Mutations in a minibinder against Aliivibrio CopG

The target was the CopG protein from Aliivibrio, with the sequence: MKNVKKIAFTSLMLISSSAFAATEVTSYKSPYCGCCTEWEQHMKDNGYDVKTEKHEDMSAIKKKLGVDPRLTSCHTAVIDGYVFEGHIPASDIKEFLADPRDYKGLAVPGMPMGSPGMEYGDKKDKYQVVAFKENGKLALFNTHN

The starting design was a 63-residue minibinder: YLSPRELEVFEKYEDDFIEIYEDISKNGDYEPFYDKFKDVRENKGPEEASMFRDLFKRFAKAQ

Backbone model:
């Protein structure tokens, strides 16, 4: 009876070692984008493994990844095959990935002040997180501030 | 050091940077920065607006 508890405790410790596999983010940005780098740090702070790809021609990347022209921002990221445009809070990305339905991804259009990576001073713009489909249909995912 | 593209944008906005920095440093007033940032974003697009913000922050830090 004593040895069964010791074996079970040891097996539980070995199972916990698999927790180091963080979800990978591929982040596409201009070499010149500082706010993109700050958003990448926001994602790292929230447990993501961020890989950066620098591109001079972000328009070509956004077209290739199917970013709706109405929704563009400074950078584009890919997580698990889904597309994330702009300064999206990591909490919204987590919620979306838990139940993406038939959406291609999320976007925060433009660069709202106070969104993740856009902090400067105390200004916080009201902004929307928009879900988008391949067919161009949009849905409101969340609103901040 | 600035790349040639970064230098072009810095020179375009240098006078704005000086005026904005004076308002922040003397008065704690960020509104001229926010107003100019929004103008650049609307009229020049997100890439130039991102460079404007980054270059201003680097300018301000160097003062």
């Amino acid at each position: 009876m004593k040895n069964v508890k010791k074996i079970a405790f040891t097996s539980l410790m070995l199972i916990s070692s698999s927790a180091f596999a963080a979800t990978e983010v591929t982040s596409y940005k201009s070499p010149y984008c500082g706010c993109c780098t700050e958003w990448e740090q926001h994602m790292k702070d929230n447990g993501y493994d961020v890989k950066t790809e620098k591109h001079e021609d972000m328009s070509a990347i956004k077209k290739k990844l199917g970013v709706d022209p109405r929704l563009t921002s400074c950078h584009t990221a890919v997580i698990d095959g889904y597309v994330f445009e702009g300064h999206i809070p990591a909490s919204d990305i987590k919620e979306f990935l838990a139940d993406p339905r038939d959406y291609k991804g999320l976007a925060v259009p433009g660069m709202p002040m106070g969104s993740p990576g856009m902090e400067y001073g105390d200004k916080k713009d009201k902004y929307q997180v928009v879900a988008f489909k391949e067919n161009g249909k949009l849905a409101l995912f969340n609103t901040h501030n | 050091y600035l790349s040639p593209r970064e230098l072009e944008v810095f020179e375009k906005y240098e006078d704005d940077f000086i005026e904005i920095y004076e308002d922040i440093s003397k008065n704690g007033d960020y509104e001229p920065f926010y107003d100019k940032f929004k103008d650049v974003r609307e009229n020049k697009g997100p890439e130039e607006a991102s460079m404007f913000r980054d270059l201003f922050k680097r300018f301000a830090k160097a003062q």

All structures and binding changes described here were computational predictions, not experimental observations.

The first trial put leucine in place of Tyr30 in the binder's second helix and histidine in place of Glu47 in its third. In the starting design, which served as the parent, Tyr30 lay against target Tyr120 and Gly121, and Glu47 touched and hydrogen-bonded to target Ser30. Following these mutations, the binder was predicted to bind more weakly. The variant could not be placed reliably on the target, and either the missing aromatic ring or the missing carboxylate could have been responsible. The parent was kept.

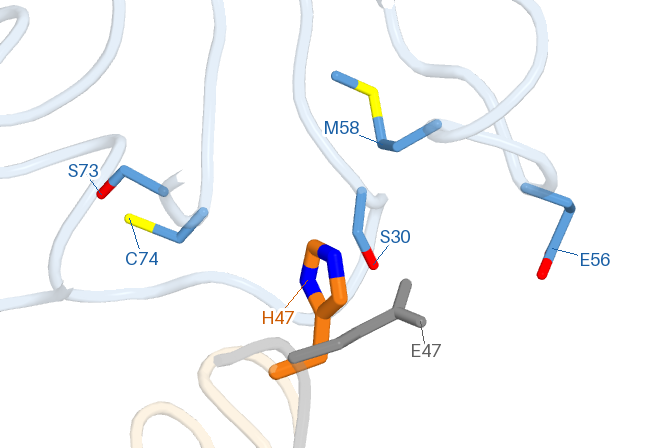
Histidine (orange) in place of binder Glu47 (gray), with target Ser30, Glu56, Met58, Ser73 and Cys74 in blue. The close-ups each come from a single predicted structure, whose polar contacts are dashed; the description keeps to bonds found in a majority of the models.

The second trial placed isoleucine in place of Ser50, a third-helix residue that only grazed target Cys33, Gly34, Cys35 and Met111. In this variant, the modelled interaction was weakened, and the mutation was dropped. No dependable structure of the complex emerged, but a bulky, branched side chain may have needed more room than there was beside the target's cysteines.

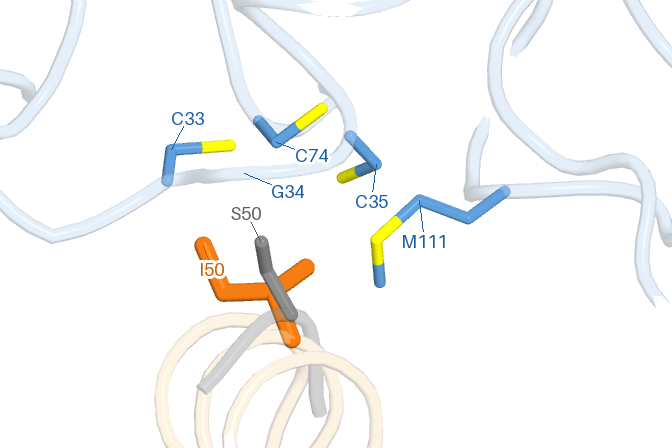
Isoleucine in place of binder Ser50, with target Cys33, Gly34, Cys35, Cys74 and Met111.

The third trial tested leucine in place of Arg41 in the second helix. The arginine rested on target Met111 and donated a hydrogen bond to its backbone. When leucine was introduced, predicted binding weakened greatly, and the parent was retained. The variant's position on the target was uncertain. A leucine side chain cannot donate a hydrogen bond, so this parent may have depended on that link to Met111.

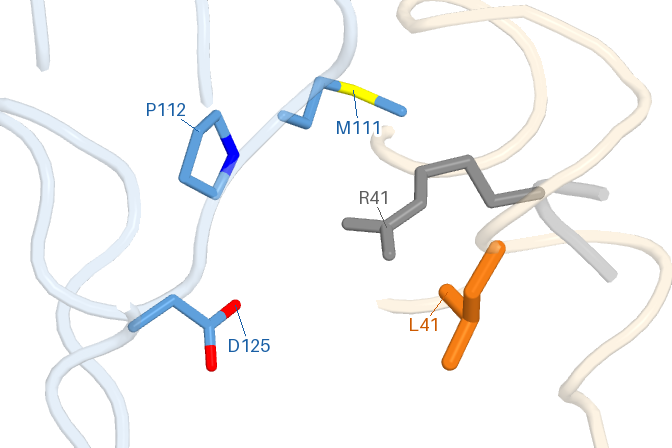
Leucine in place of binder Arg41, overlaid on the parent's pose, with target Met111, Pro112 and Asp125.

In the fourth trial, threonine in place of Tyr30 removed the ring that lay against target Tyr120 and Gly121. Computationally, this binder bound unfavorably compared with the parent, and it was set aside. Its contacts could not be assigned with confidence. Threonine keeps a hydroxyl but is much shorter and less suited to a helix, which suggested that a hydroxyl alone could not stand in for tyrosine.

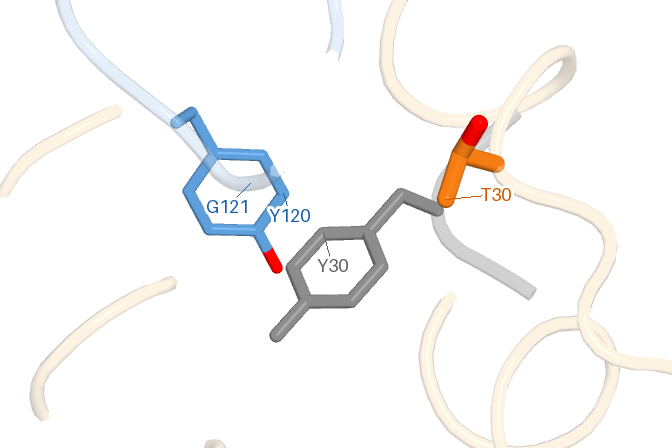
Threonine in place of binder Tyr30, with target Tyr120 and Gly121.

The fifth trial combined glutamate in place of Arg5, a first-helix residue touching target Tyr32, with phenylalanine in place of Tyr30, next to target Tyr120 and Gly121. Predicted binding went down, and neither mutation was kept. With no trustworthy model of the complex, the charge reversal at position 5 could not be separated from the loss of the tyrosine hydroxyl at position 30.

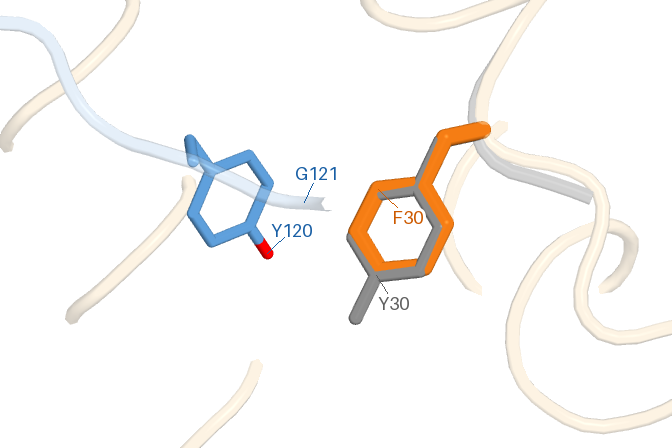
Phenylalanine in place of binder Tyr30, with target Tyr120 and Gly121.

The sixth trial paired tryptophan in place of Arg41 with asparagine in place of Lys57. Arg41 hydrogen-bonded to the backbone of target Met111, while Lys57, in the third helix, formed a salt bridge with target Glu38 and leaned on Tyr120. Introducing the pair gave a large decline in predicted binding, and the parent stood. No reliable bound arrangement was found. Loss of either polar interaction, or the bulk of the indole ring, could have contributed.

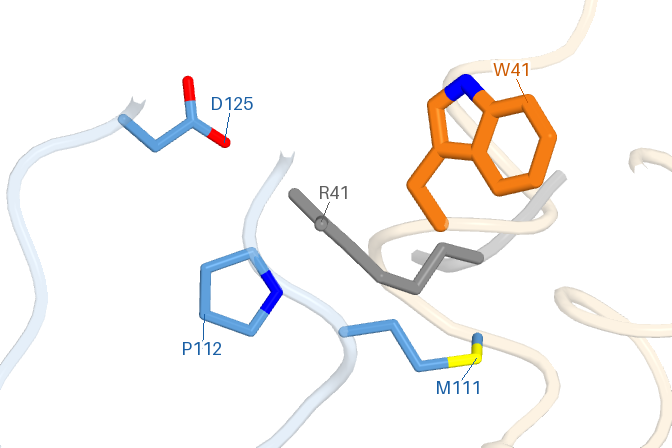
Tryptophan in place of binder Arg41, overlaid on the parent's pose, with target Met111, Pro112 and Asp125.

The seventh trial used threonine in place of Tyr30 and valine in place of Arg41, altering the contacts with target Tyr120 and Gly121 and with target Met111, respectively. Following these mutations, the binder was expected to bind more weakly, and it was not carried forward. Its placement was unresolved. Both new side chains are short and branched near the backbone, and they may have fallen short of the target or destabilized the second helix.

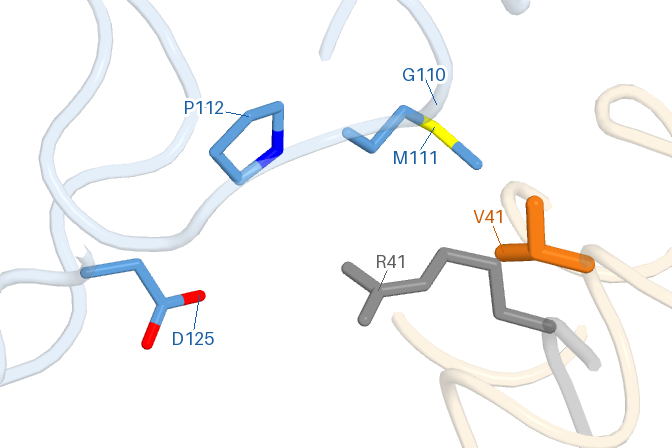
Valine in place of binder Arg41, with target Gly110, Met111, Pro112 and Asp125.

The eighth trial put proline in place of Arg41, the hydrogen-bond partner of target Met111. In the proline variant, the computed interaction was severely weakened, leaving the parent unchanged. The model gave no clear binding geometry. Proline lacks both arginine's side-chain donors and a backbone amide hydrogen, so it probably disturbed the helix as well as removing the bond to the target.

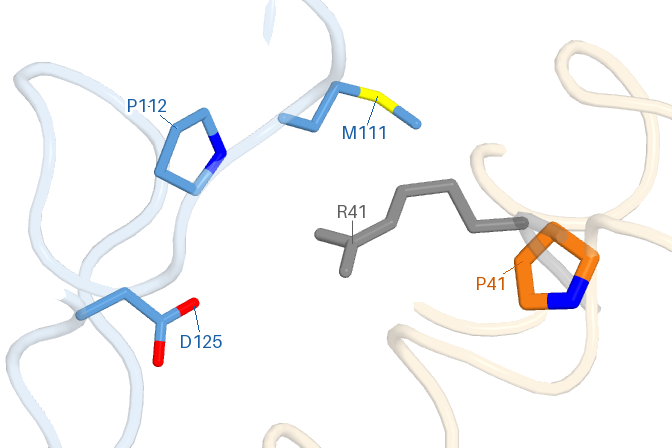
Proline in place of binder Arg41, overlaid on the parent's pose, with target Met111, Pro112 and Asp125.

The ninth trial tested valine in place of Arg5, which lay against target Tyr32. When valine was introduced, predicted binding improved, and this variant became the parent. Val5 still touched Tyr32, while binder Pro46 lost its contact with target Met111 and Glu47 lost its hydrogen bond to target Ser30. A compact nonpolar group may have suited the tyrosine ring better than a flexible charged one, although the contacts alone did not explain the gain.

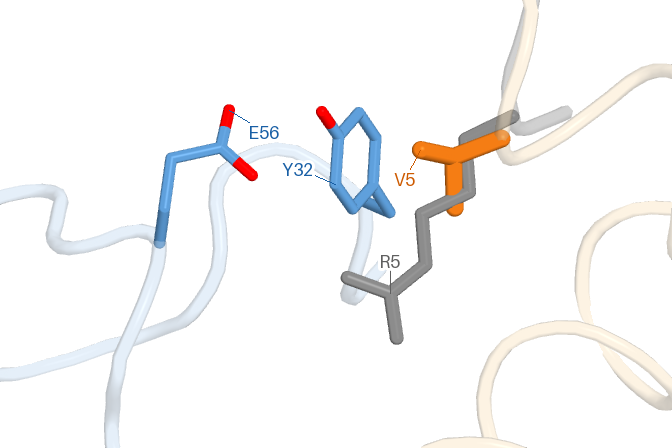
Valine in place of binder Arg5, with target Tyr32 and Glu56.

The tenth trial put alanine in place of Ser50, which in this parent made only marginal contact with target Cys33, Cys35, Cys74 and Met111. Computationally, the binder carrying alanine bound far more favorably than the parent and replaced it. Ala50 sat against target Cys33. Removing the hydroxyl probably avoided burying a polar group among sulfur-containing side chains, without adding the bulk of isoleucine. Alanine's preference for helices may also have helped.

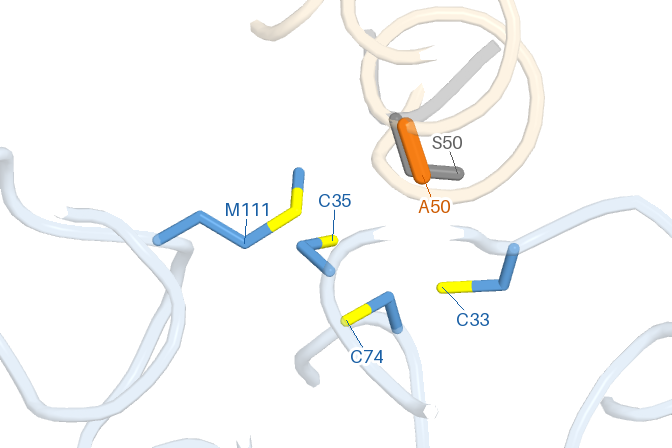
Alanine in place of binder Ser50, with target Cys33, Cys35, Cys74 and Met111.

The eleventh trial combined tryptophan in place of Phe37 with tyrosine in place of Arg53. Phe37, in the second helix, contacted target Met111, Met113 and Met118. Arg53, in the third, formed a salt bridge with target Glu38, hydrogen-bonded to the backbone of Gly117 and Glu119, and touched Met118. Predicted binding went down sharply, and both mutations were discarded. Trp37 met the same methionines, and Tyr53 exchanged the polar interactions for contacts with target Cys35, Met113, Met118 and Tyr120. Elsewhere, binder Tyr34 no longer packed against target Tyr120, Arg41 lost its hydrogen bond to Met111, and Ala50 came away from Cys33. The two rings may have crowded the methionine patch and displaced their neighbors, but neither was tested alone.

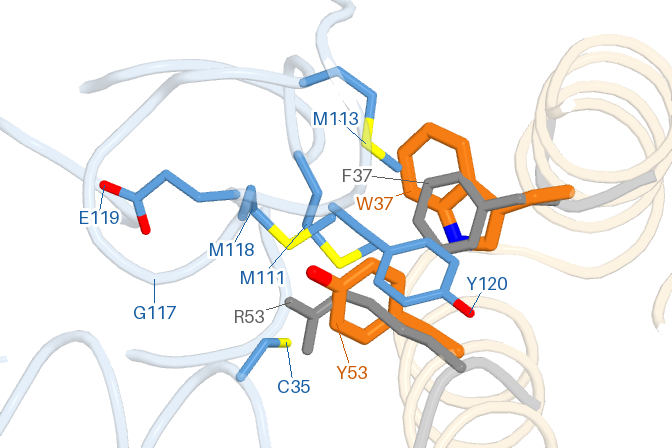
Tyrosine in place of binder Arg53 and tryptophan in place of Phe37, with target Cys35, Met111, Met113, Met118 and Tyr120.

The twelfth trial examined histidine in place of Pro46, a third-helix residue resting on target Ser73 and Cys74. Introducing histidine gave essentially no shift in predicted binding, so proline was retained. His46 contacted target Thr72, Ser73, Gly110 and Met111, while binder Glu47 stopped touching target Met58. The gained and lost contacts may have roughly balanced.

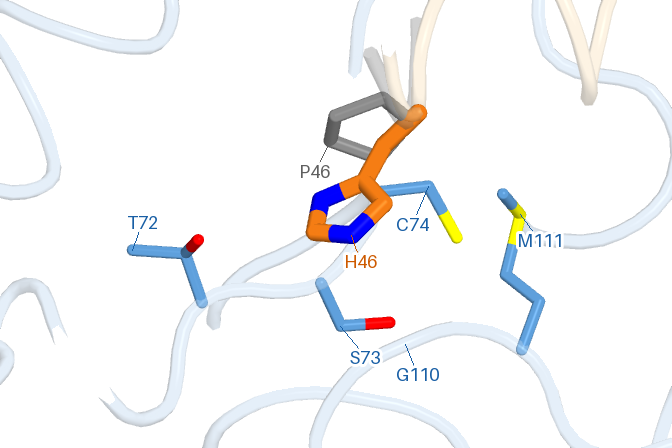
Histidine in place of binder Pro46, with target Thr72, Ser73, Cys74, Gly110 and Met111.

The thirteenth trial put asparagine in place of Ala50, which sat against target Cys33. Following this mutation, the binder was predicted to bind much more weakly, and alanine stayed. The complex could not be modelled with confidence. Taken with the serine and isoleucine results, this suggested a tight space that accommodated neither extra bulk nor polarity well.

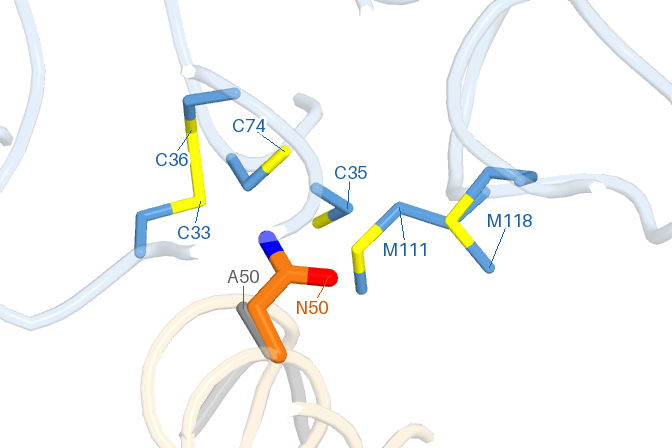
Asparagine in place of binder Ala50, overlaid on the parent's pose, with target Cys33, Cys35, Cys36, Cys74, Met111 and Met118.

The fourteenth trial tested glutamine in place of Tyr30, the neighbor of target Tyr120 and Gly121. In the glutamine variant, the modelled interaction was greatly weakened, and the parent was kept. Gln30 only brushed those two residues. Binder Tyr34 also lost its packing against target Tyr120 and its hydrogen bonds to the backbone of Asp122 and Lys123. A new salt bridge from binder Glu31 to target Lys123 and a contact from binder Phe33 to target Met113 did not compensate. The Tyr30 ring therefore appeared to help hold this target loop where Tyr34 could engage it.

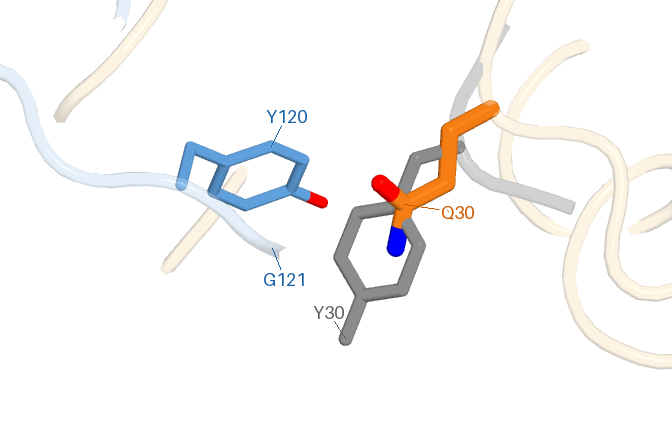
Glutamine in place of binder Tyr30, with target Tyr120 and Gly121.

The fifteenth trial combined leucine in place of Arg41 with phenylalanine in place of Arg53. Arg41 touched and hydrogen-bonded to target Met111, while Arg53 lay on target Met118 and made polar links to Glu38, Gly117 and Glu119. When both mutations were introduced, predicted binding improved, and the variant became the parent. Leu41 rested against target Gly110 and Met111, Phe53 contacted target Cys35, Met118 and Tyr120, and binder Glu47 gained a hydrogen bond to the backbone of target Met58. Nonpolar packing apparently outweighed the lost polar interactions. Leu41 alone had fared very poorly in the starting design, so its acceptance here may have depended on Phe53, on Val5 and Ala50, or on their combination.

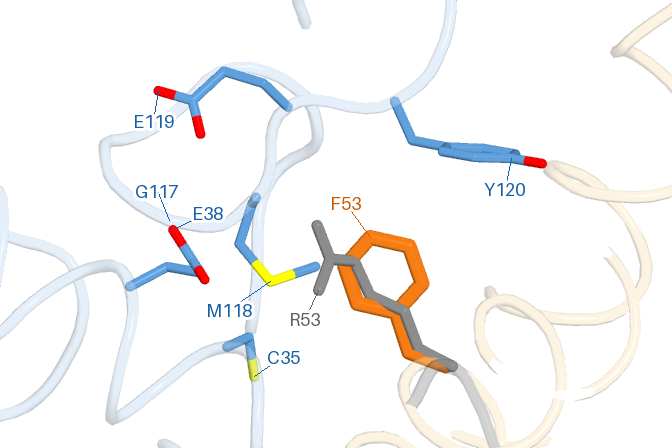
Phenylalanine in place of binder Arg53, with target Cys35, Glu38, Gly117, Met118, Glu119 and Tyr120.

The sixteenth trial put leucine in place of Phe33, a second-helix residue touching target Met113 and Tyr120. Predicted binding stayed about level, and the parent was retained. Leu33 kept only the Tyr120 contact, while binder Leu41 lost touch with target Met111 and Phe53 with target Cys35. A smaller hydrophobic residue thus seemed sufficient here, although the contacts did not show why these losses cost so little.

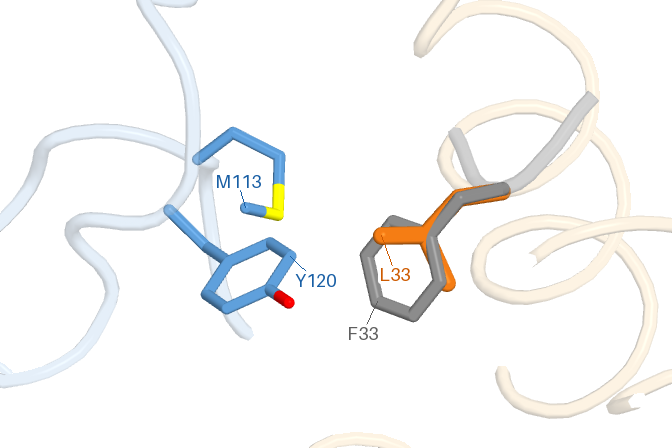
Leucine in place of binder Phe33, with target Met113 and Tyr120.

The best design overall came from the fifteenth trial and carried valine in place of Arg5, leucine in place of Arg41, alanine in place of Ser50 and phenylalanine in place of Arg53. Its interface was modelled with confidence, and its predicted binding was far better than that of the starting design.

Its sequence was: YLSPVELEVFEKYEDDFIEIYEDISKNGDYEPFYDKFKDVLENKGPEEAAMFFDLFKRFAKAQ

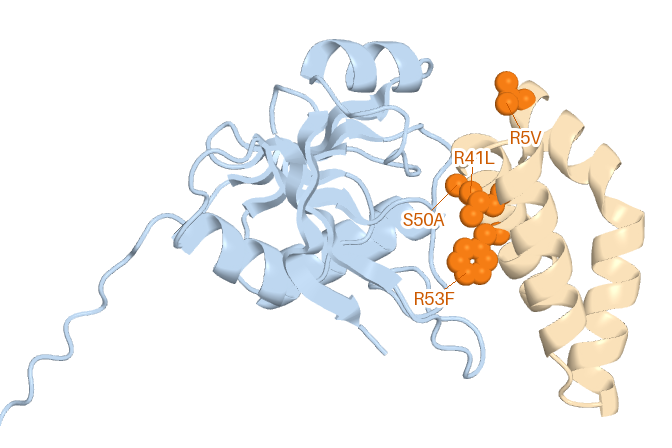
The whole final complex, with the target in pale blue, the binder in pale orange and the side chains that differ from the start as orange spheres.

Overall, the predictions favored a largely nonpolar binder face over the target's cysteines and methionine-rich loop. The clearest preferences were for a very small nonpolar residue, alanine, at binder position 50 beside target Cys33, and for tyrosine at position 30 against target Tyr120 and Gly121. Valine was favored over arginine at position 5, next to target Tyr32. With Val5 and Ala50 present, Leu41 and Phe53 were favored as a pair, covering target Met111 and Met118. In the final model, binder Tyr34 hydrogen-bonded to the backbone of target Tyr120, Asp122 and Lys123, Phe37 lay across the methionines, and binder Ile24, Phe56 and Lys57 helped surround target Tyr120, though none of these was mutated alone. Positions 33 and 46 were more permissive, accepting leucine and histidine, respectively.

The predictions disfavored larger or polar residues at position 50, threonine or glutamine at position 30, proline at position 41, and Trp37 together with Tyr53. They also disfavored every variant that gave up Arg41 before the surrounding face had become more nonpolar, suggesting that a polar anchor was best exchanged only where other packing could take over.